# Fitting an antibody Fv to Ramlibacter GspK

This site on general secretion pathway protein GspK from Ramlibacter mixes acidic strands, a proline-containing loop and helices bearing both charged and nonpolar side chains. A binder had to cover that surface without burying polar groups unpartnered.

Target sequence: MKIEVIGHVQNSSIPAGFPVCTELTPSNVGNMSARILAVMSATPQASSSDIRSLIAARFEKRYENLEDFAGKLQFLVGTGHLQEEEGMFAVTEKGASLVTWINSARPQMLERSTSANAGDVPH

Starting design: VH: EVQLEESGGGLVTPGGSLRLSCAASGYTFSSSAMSWVRQTPEKRLEWVAFINRRGSVKSYPDTVKGRFTISRDDAKNTLYLQMSSLQSEDTAMYYCTREYSIDQIYWGRGTTLTVSS VL: QAVVTQESALTTSPGETVTLTCRSSTGEDFWETSVNWVQEKPDHLFTGLIGATTIRSAGVPVRFSGSLIGGKAALTITGAQTEDEAIYFCALFHNFRYVFGGGTKLTVL

This is the structural model for those sequences.
């Protein structure tokens, strides 16, 4: 996958074999990606299940569709915001920089949820 | 059993250089991030260097940036801290840490660095 | 940039419950789930106790627990023992950097 800067992120599935370059910004990053990167900026390494537990603790959000969650992790690996080896993930400098940028431009994305906001509305 | 053994400490005059080593065993060395942490004579803990699993990210506090370099040699299962321009404030017990997961953080027994004229 | 604050000293007795606290000066919520607790015993024996604020490390006695209390991270020892006399540090990891608290000296008399 090639990466280049674009003004928005495609919301559809990307066909296999197409080099699609997606530069994540505070205006196009989804909530799941932002929450993953936020907890990973505060943890040196973590497994997929640890990441979900960290998100539940910090944001009171439970991602129970494990296939969707695993797909988002691999998406973030493919864009260079996470790295993964043998089931353990760590944030990259690119990922940590995006979290800092989100916190500056759209801090509400990183605010702790209350019980009234149990669901996350995907884009 | 995870074992971390620091070495290379000693007495150095101000302005000197020294390299600390941390020999690791009991786990796959390339599987985890590592750090150097020091404890001053006043018993305060200070983080001094971080290196991620791949060695692609290295970070340091401003107090040692430019003087200390963390590195790892995965073939030798060894973590290093190269220190230069040493000052009396660098006098401390130096520990390496293995940071595999949120519930698996291990500390070595430390090696002493004394910077004195 | 963050300053991590702990009690300098606490005293307890065997069998009592004692709570140590840890607070970041930044005031941002994300630090609250990212606290690590480390025990130092003589001679320079450091043991990781708690990660991610609440997760007990393998092999750590169940009397040690981590929690959030009133906007502070807390280490609670339920039924303190004389061997729990030690210095307890909390630490934060964020953006490839660690910040340690000043440590709490726990005396068990």
């Amino acid at each position: 996958m090639k990466i280049e800067v674009i003004g928005h992120v495609q919301n559809s599935s990307i066909p296999a074999g197409f080099p699609v370059c997606t530069e994540l910004t505070p205006s196009n990053v989804g909530n799941m990606s932002a929450r993953i990167l936020a907890v990973m900026s505060a943890t040196p390494q973590a497994s997929s299940s640890d990441i979900r537990s960290l998100i539940a603790a910090r944001f009171e959000k439970r991602y129970e569709n494990l296939e969707d969650f695993a797909g988002k992790l691999q998406f973030l690996v493919g864009t260079g915001h996470l790295q993964e080896e043998e089931g353990m993930f760590a944030v990259t400098e690119k990922g940590a920089s995006l979290v800092t940028w989100i916190n500056s431009a759209r801090p509400q994305m990183l605010e702790r949820s209350t019980s009234a906001n149990a669901g996350d509305v995907p884009h | 059993e995870v074992q971390l053994e620091e070495s290379g400490g000693g007495l150095v005059t101000p302005g000197g250089s020294l390299r600390l080593s941390c020999a690791a065993s009991g786990y796959t060395f390339s599987s985890s991030a590592m750090s150097w942490v020091r404890q001053t004579p006043e018993k305060r803990l200070e983080w001094v260097a971080f290196i991620n699993r791949r060695g692609s990210v290295k970070s340091y506090p401003d107090t040692v940036k430019g003087r200390f370099t963390i590195s790892r040699d995965d073939a030798k299962n060894t973590l290093y801290l190269q220190m230069s321009s040493l000052q009396s404030e660098d006098t401390a017990m130096y520990y390496c840490t293995r940071e595999y997961s949120i519930d698996q953080i291990y500390w070595g027994r430390g090696t002493t660095l004394t910077v004195s004229s | 940039q963050a300053v991590v604050t702990q009690e300098s000293a606490l005293t307890t007795s065997p069998g009592e419950t004692v709570t140590l606290t840890c607070r970041s000066s930044t005031g941002e919520d994300f630090w609250e789930t990212s606290v690590n607790w480390v025990q130092e015993k003589p001679d320079h024996l450091f043991t990781g106790l708690i990660g991610a604020t609440t997760i007990r490390s393998a092999g750590v006695p169940v009397r040690f627990s981590g929690s959030l209390i009133g906007g502070k991270a807390a280490l609670t020892i339920t039924g303190a023992q004389t061997e729990d006399e030690a210095i307890y540090f909390c630490a934060l990891f964020h953006n490839f950097r660690y910040v340690f608290g000043g440590g709490t000296k726990l005396t068990v008399l």

All structures and effects described here came from computational prediction, evaluated at the interface, rather than from measurement. Numbering runs sequentially along each chain. Each variant was built on and compared with the working design, the best so far.

## VH S101->L + VL F30->G

This pair was predicted to impair binding severely. S101 in CDR-H3 had grazed target Q45, D50 and M88, while F30 in CDR-L1 had rested against target R58. The variant could not be placed reliably, leaving the cause unresolved.

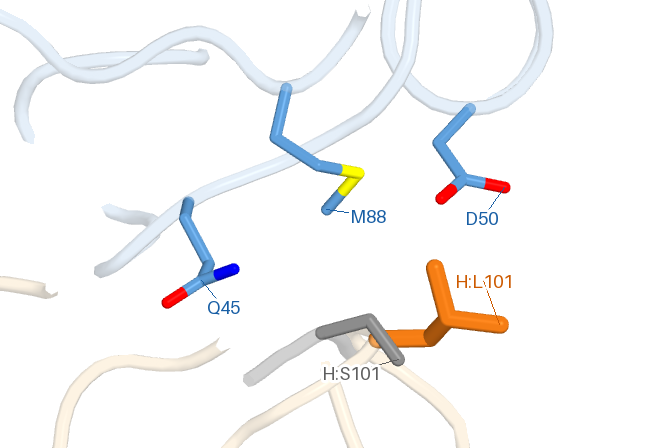
VH S101->L is shown near target Q45, D50 and M88, with the old side chain gray, the new one orange and target residues blue. Dashes in these pictures mark polar contacts in a single prediction; the discussion ignores those that don't recur across predictions.

## VH S32->Q + A33->Y + R54->N

The model made this variant much less likely to bind. In CDR-H1, Q32 stayed marginal, and Y33 traded a backbone hydrogen bond to target Q45 for packing and a bond to the target P44 backbone. In CDR-H2, neutral N54 lost the salt bridge to target E85, and R53 lost its bridge to target E86. Lost charge pairing may have outweighed the added packing.

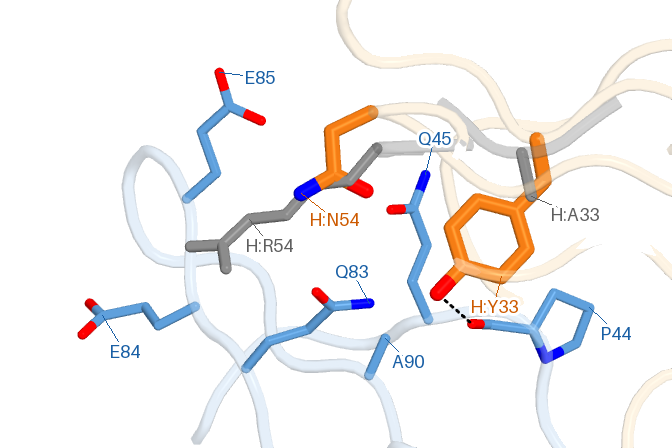
VH A33->Y + R54->N are shown with target P44, Q45 and Q83 to E85.

## VH R54->Y + Y100->W

Predicted binding weakened sharply. Y54 still lay against target Q83 and E85, but a hydrogen bond to the E85 backbone replaced the salt bridge. In CDR-H3, W100 kept the backbone bond to target Q45 but left target M88. Either loss could have mattered.

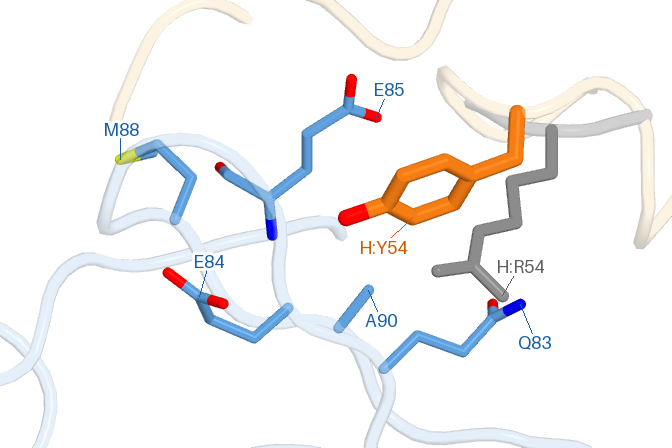
VH R54->Y is shown with target Q83 to E85 and M88.

## VH R54->L + VL A52->T

These replacements were predicted to impair binding greatly, although T52 in CDR-L2 packed more closely against target L54. The new VH leucine retained only target Q83. Every neutral replacement of VH R54 had accompanied a large setback, suggesting that the acidic strand favored a positive partner.

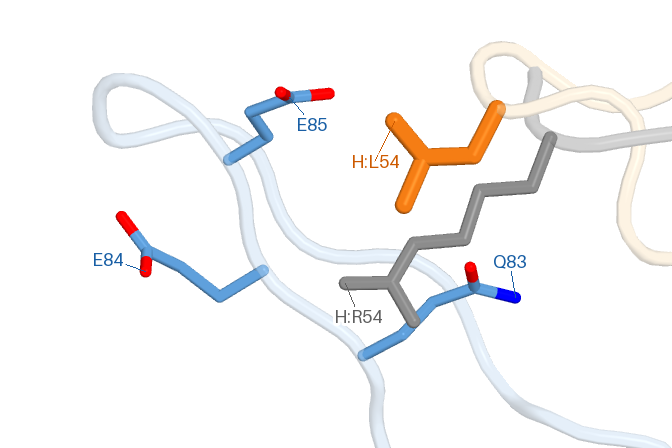
VH R54->L is shown beside target Q83, E84 and E85.

## VH E99->R + VL F30->L

This variant was more likely to bind, by the model, and became the working design. R99 in CDR-H3 met target P44 as glutamate had, while VL L30 let go of target R58. The gains lay elsewhere: VH S101 hydrogen-bonded to target D50, VL E32 paired with target R112, and VL T33 reached target L54. The loops may have settled differently.

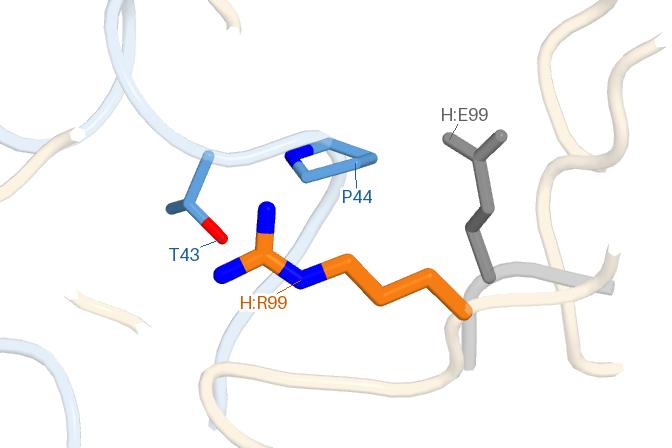
VH E99->R is shown beside target T43 and P44.

## VL F93->W + N95->K

A large loss of binding was predicted, and no dependable complex emerged. In CDR-L3, F93 had covered target A42, T43 and P44, and N95 had bonded backbone to backbone with target S41. Extra bulk or charge may have been hard to accommodate there.

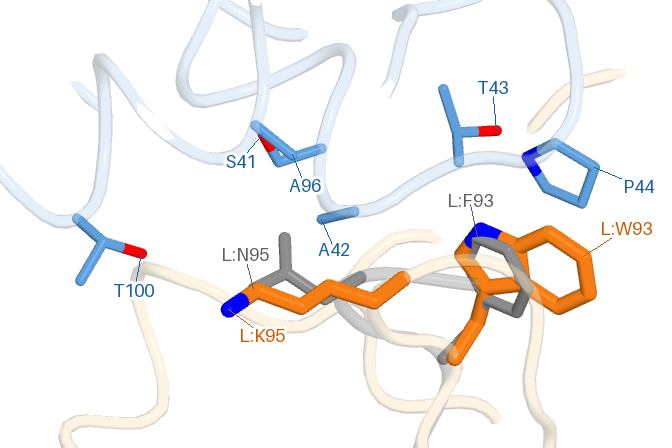
VL F93->W + N95->K are shown with target S41 to P44, A96 and T100.

## VH S32->Y + VL D29->T + T33->R

Binding became much less likely in the model. VH Y32 only brushed target Q45, as serine had. In CDR-L1, T29 lost a faint contact with target R58, R33 abandoned target L54 and R58, and the E32 salt bridge disappeared. Repulsion between VL R33 and target R58 possibly contributed.

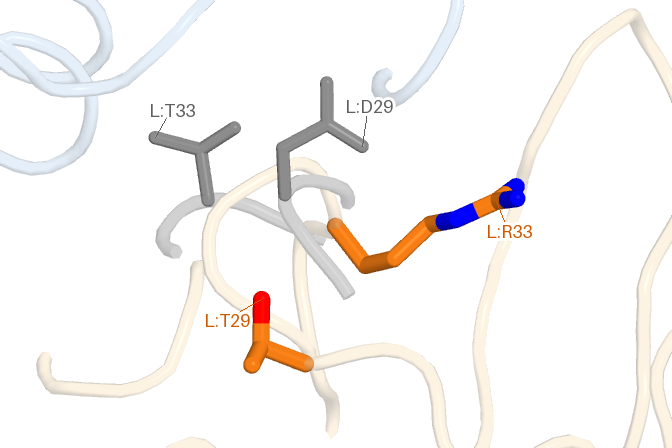
VL D29->T + T33->R are shown with the old binder overlaid on the new pose and no target residue near enough to draw.

## VH V57->I + R99->Q

This pair was predicted to improve binding and was carried forward. I57 in CDR-H2 still lay against target E93, and Q99 against target P44, which apparently needed no charged partner. The contacts did not explain the gain, since the VL E32 salt bridge and some packing were lost.

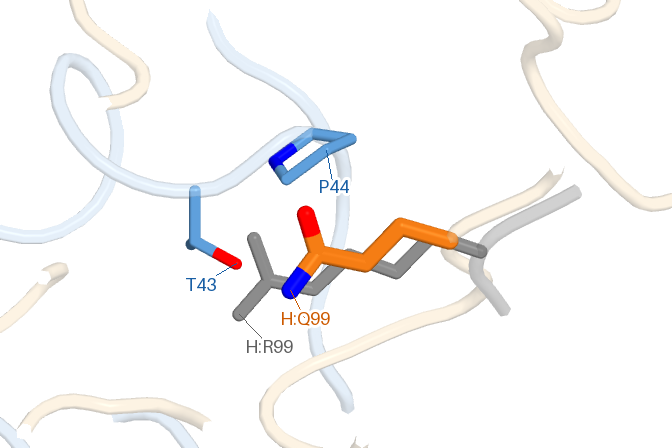
VH R99->Q is shown next to target T43 and P44.

## VL F93->Y + F96->K

Together these were predicted to weaken binding greatly, and the binder's position became uncertain. Both CDR-L3 rings had touched the target, F93 at A42 to P44 and F96 at V91, E93 and A96. Lysine plausibly suited that partly nonpolar second patch poorly.

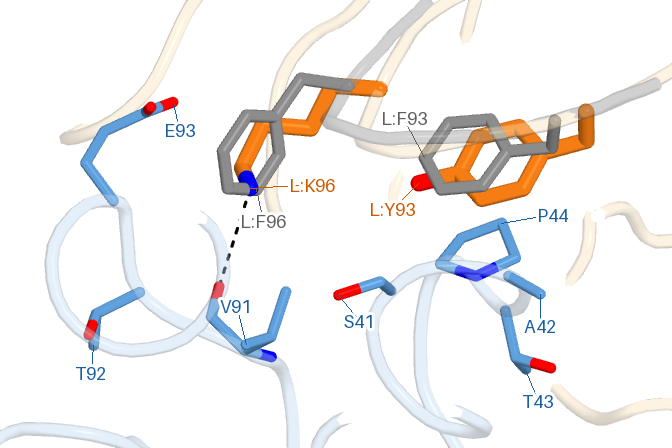
VL F93->Y + F96->K are shown with target S41 to P44 and V91 to E93.

## VH S101->L + VL D29->R

The model judged this variant far less likely to bind. Leucine could not keep the serine's hydrogen bond to target D50, and VL R29 merely skimmed target E111 instead of R58 and R112. Both variants containing VH L101 had fared badly, hinting that a small polar residue fitted better.

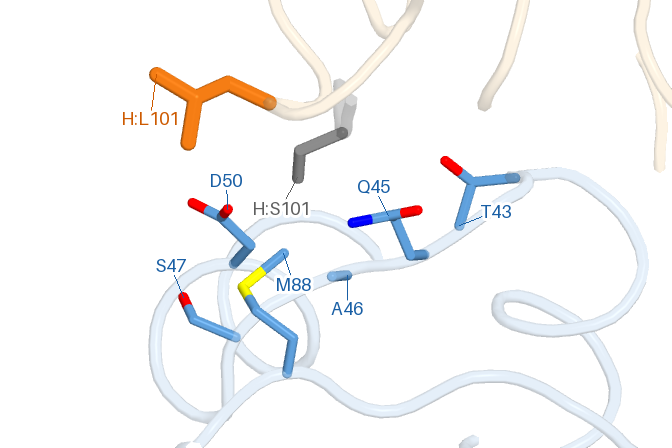
VH S101->L is shown near target Q45, D50 and M88.

## VL F93->Q + F96->L

Predicted binding was heavily impaired. Without the rings that had covered the target P44 loop and V91 patch, no credible arrangement was found. Lost aromatic surface was a possible cause.

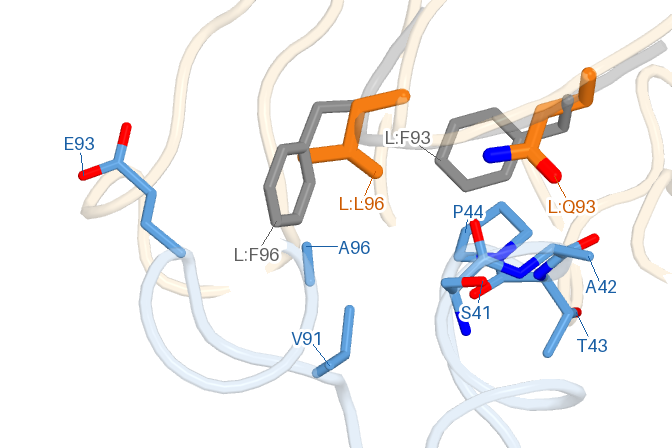
VL F93->Q + F96->L are overlaid on the earlier pose near target S41 to P44, V91, E93 and A96.

## VL E32->I + T33->L + Y98->L

This set was predicted to weaken binding markedly. Position 32 still lacked a lasting contact, L33 kept threonine's packing against target A57 and R58, and L98 in CDR-L3 lost a slight touch on target P44. VH S31 lost its bond to target Q45 while VH Q99 gained one. These shifts did not explain so large a decline.

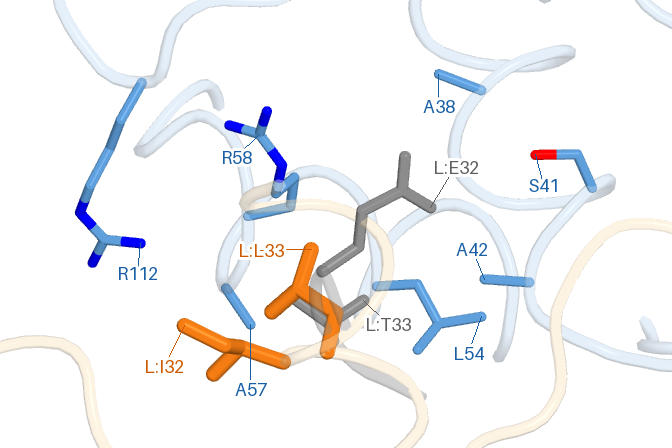
VL E32->I + T33->L are shown with target L54, A57, R58 and R112.

## VH S31->V + VL F96->Y

By the model, binding was far less likely. V31 in CDR-H1 preserved the backbone bond to target Q45. VL Y96 bonded to the target V91 backbone but left E93 and A96, and the binder shifted, pulling VH R54 off target Q83 and VH I57 off target E93. The added hydroxyl may have forced that movement.

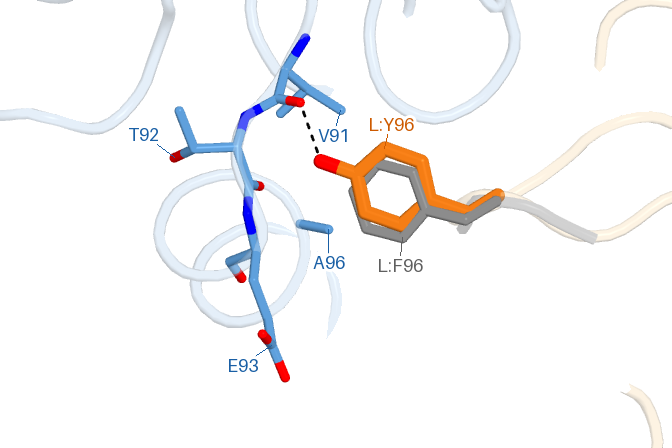
VL F96->Y is shown with target V91 to E93 and A96.

## VL F93->Y + H94->Y + N95->Q

These CDR-L3 replacements were predicted to strengthen binding and entered the working design. Y93 and Y94 preserved the packing against target S41 to P44. Q95 kept the backbone bond to target S41 and added packing and hydrogen bonds at S41 and the A96 backbone. Its longer amide side chain plausibly helped, though it was not tested alone. Y93 was evidently tolerated here, casting suspicion on K96 in their earlier pairing.

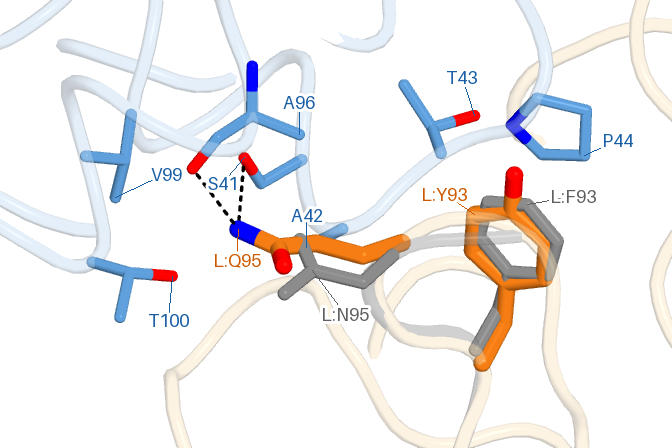
VL F93->Y + N95->Q are shown with target S41 to P44, A96, V99 and T100.

## VH Y100->S + VL T33->K

Predicted binding was essentially unchanged, so the working design stayed. VH S100 gave up the bond to target Q45 and packing against M88, and VL K33 left target L54. New packing, including VH R53 against target M88, may have compensated.

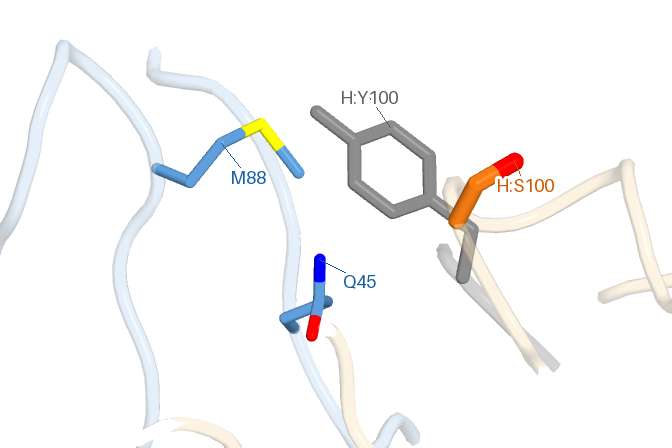
VH Y100->S is shown beside target Q45 and M88.

## What the predictions favored

The best design carried VH V57->I + E99->Q and VL F30->L + F93->Y + H94->Y + N95->Q. It was predicted to bind far more strongly than the start, with a confidently modelled interface.

Final design: VH: EVQLEESGGGLVTPGGSLRLSCAASGYTFSSSAMSWVRQTPEKRLEWVAFINRRGSIKSYPDTVKGRFTISRDDAKNTLYLQMSSLQSEDTAMYYCTRQYSIDQIYWGRGTTLTVSS VL: QAVVTQESALTTSPGETVTLTCRSSTGEDLWETSVNWVQEKPDHLFTGLIGATTIRSAGVPVRFSGSLIGGKAALTITGAQTEDEAIYFCALYYQFRYVFGGGTKLTVL

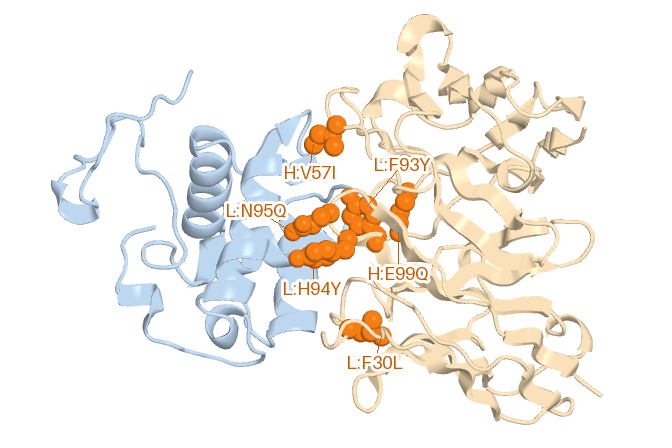
The final complex is shown with the target pale blue, the binder pale orange and changed side chains as orange spheres.

The predictions favored arginines at VH 53 and 54 facing target E85 and E86, a small polar VH 101 near target D50, and neutral glutamine at VH 99 beside target P44. In CDR-L3, they favored phenylalanine or tyrosine at 93 over the target loop, glutamine at 95 between target S41 and A96, and phenylalanine at 96 against target V91. VH Y100 appeared more negotiable.

Because replacements came in groups, these preferences remained inferences. The clearest things to avoid were neutralizing VH R54, placing leucine at VH 101 and replacing VL F96, even with tyrosine.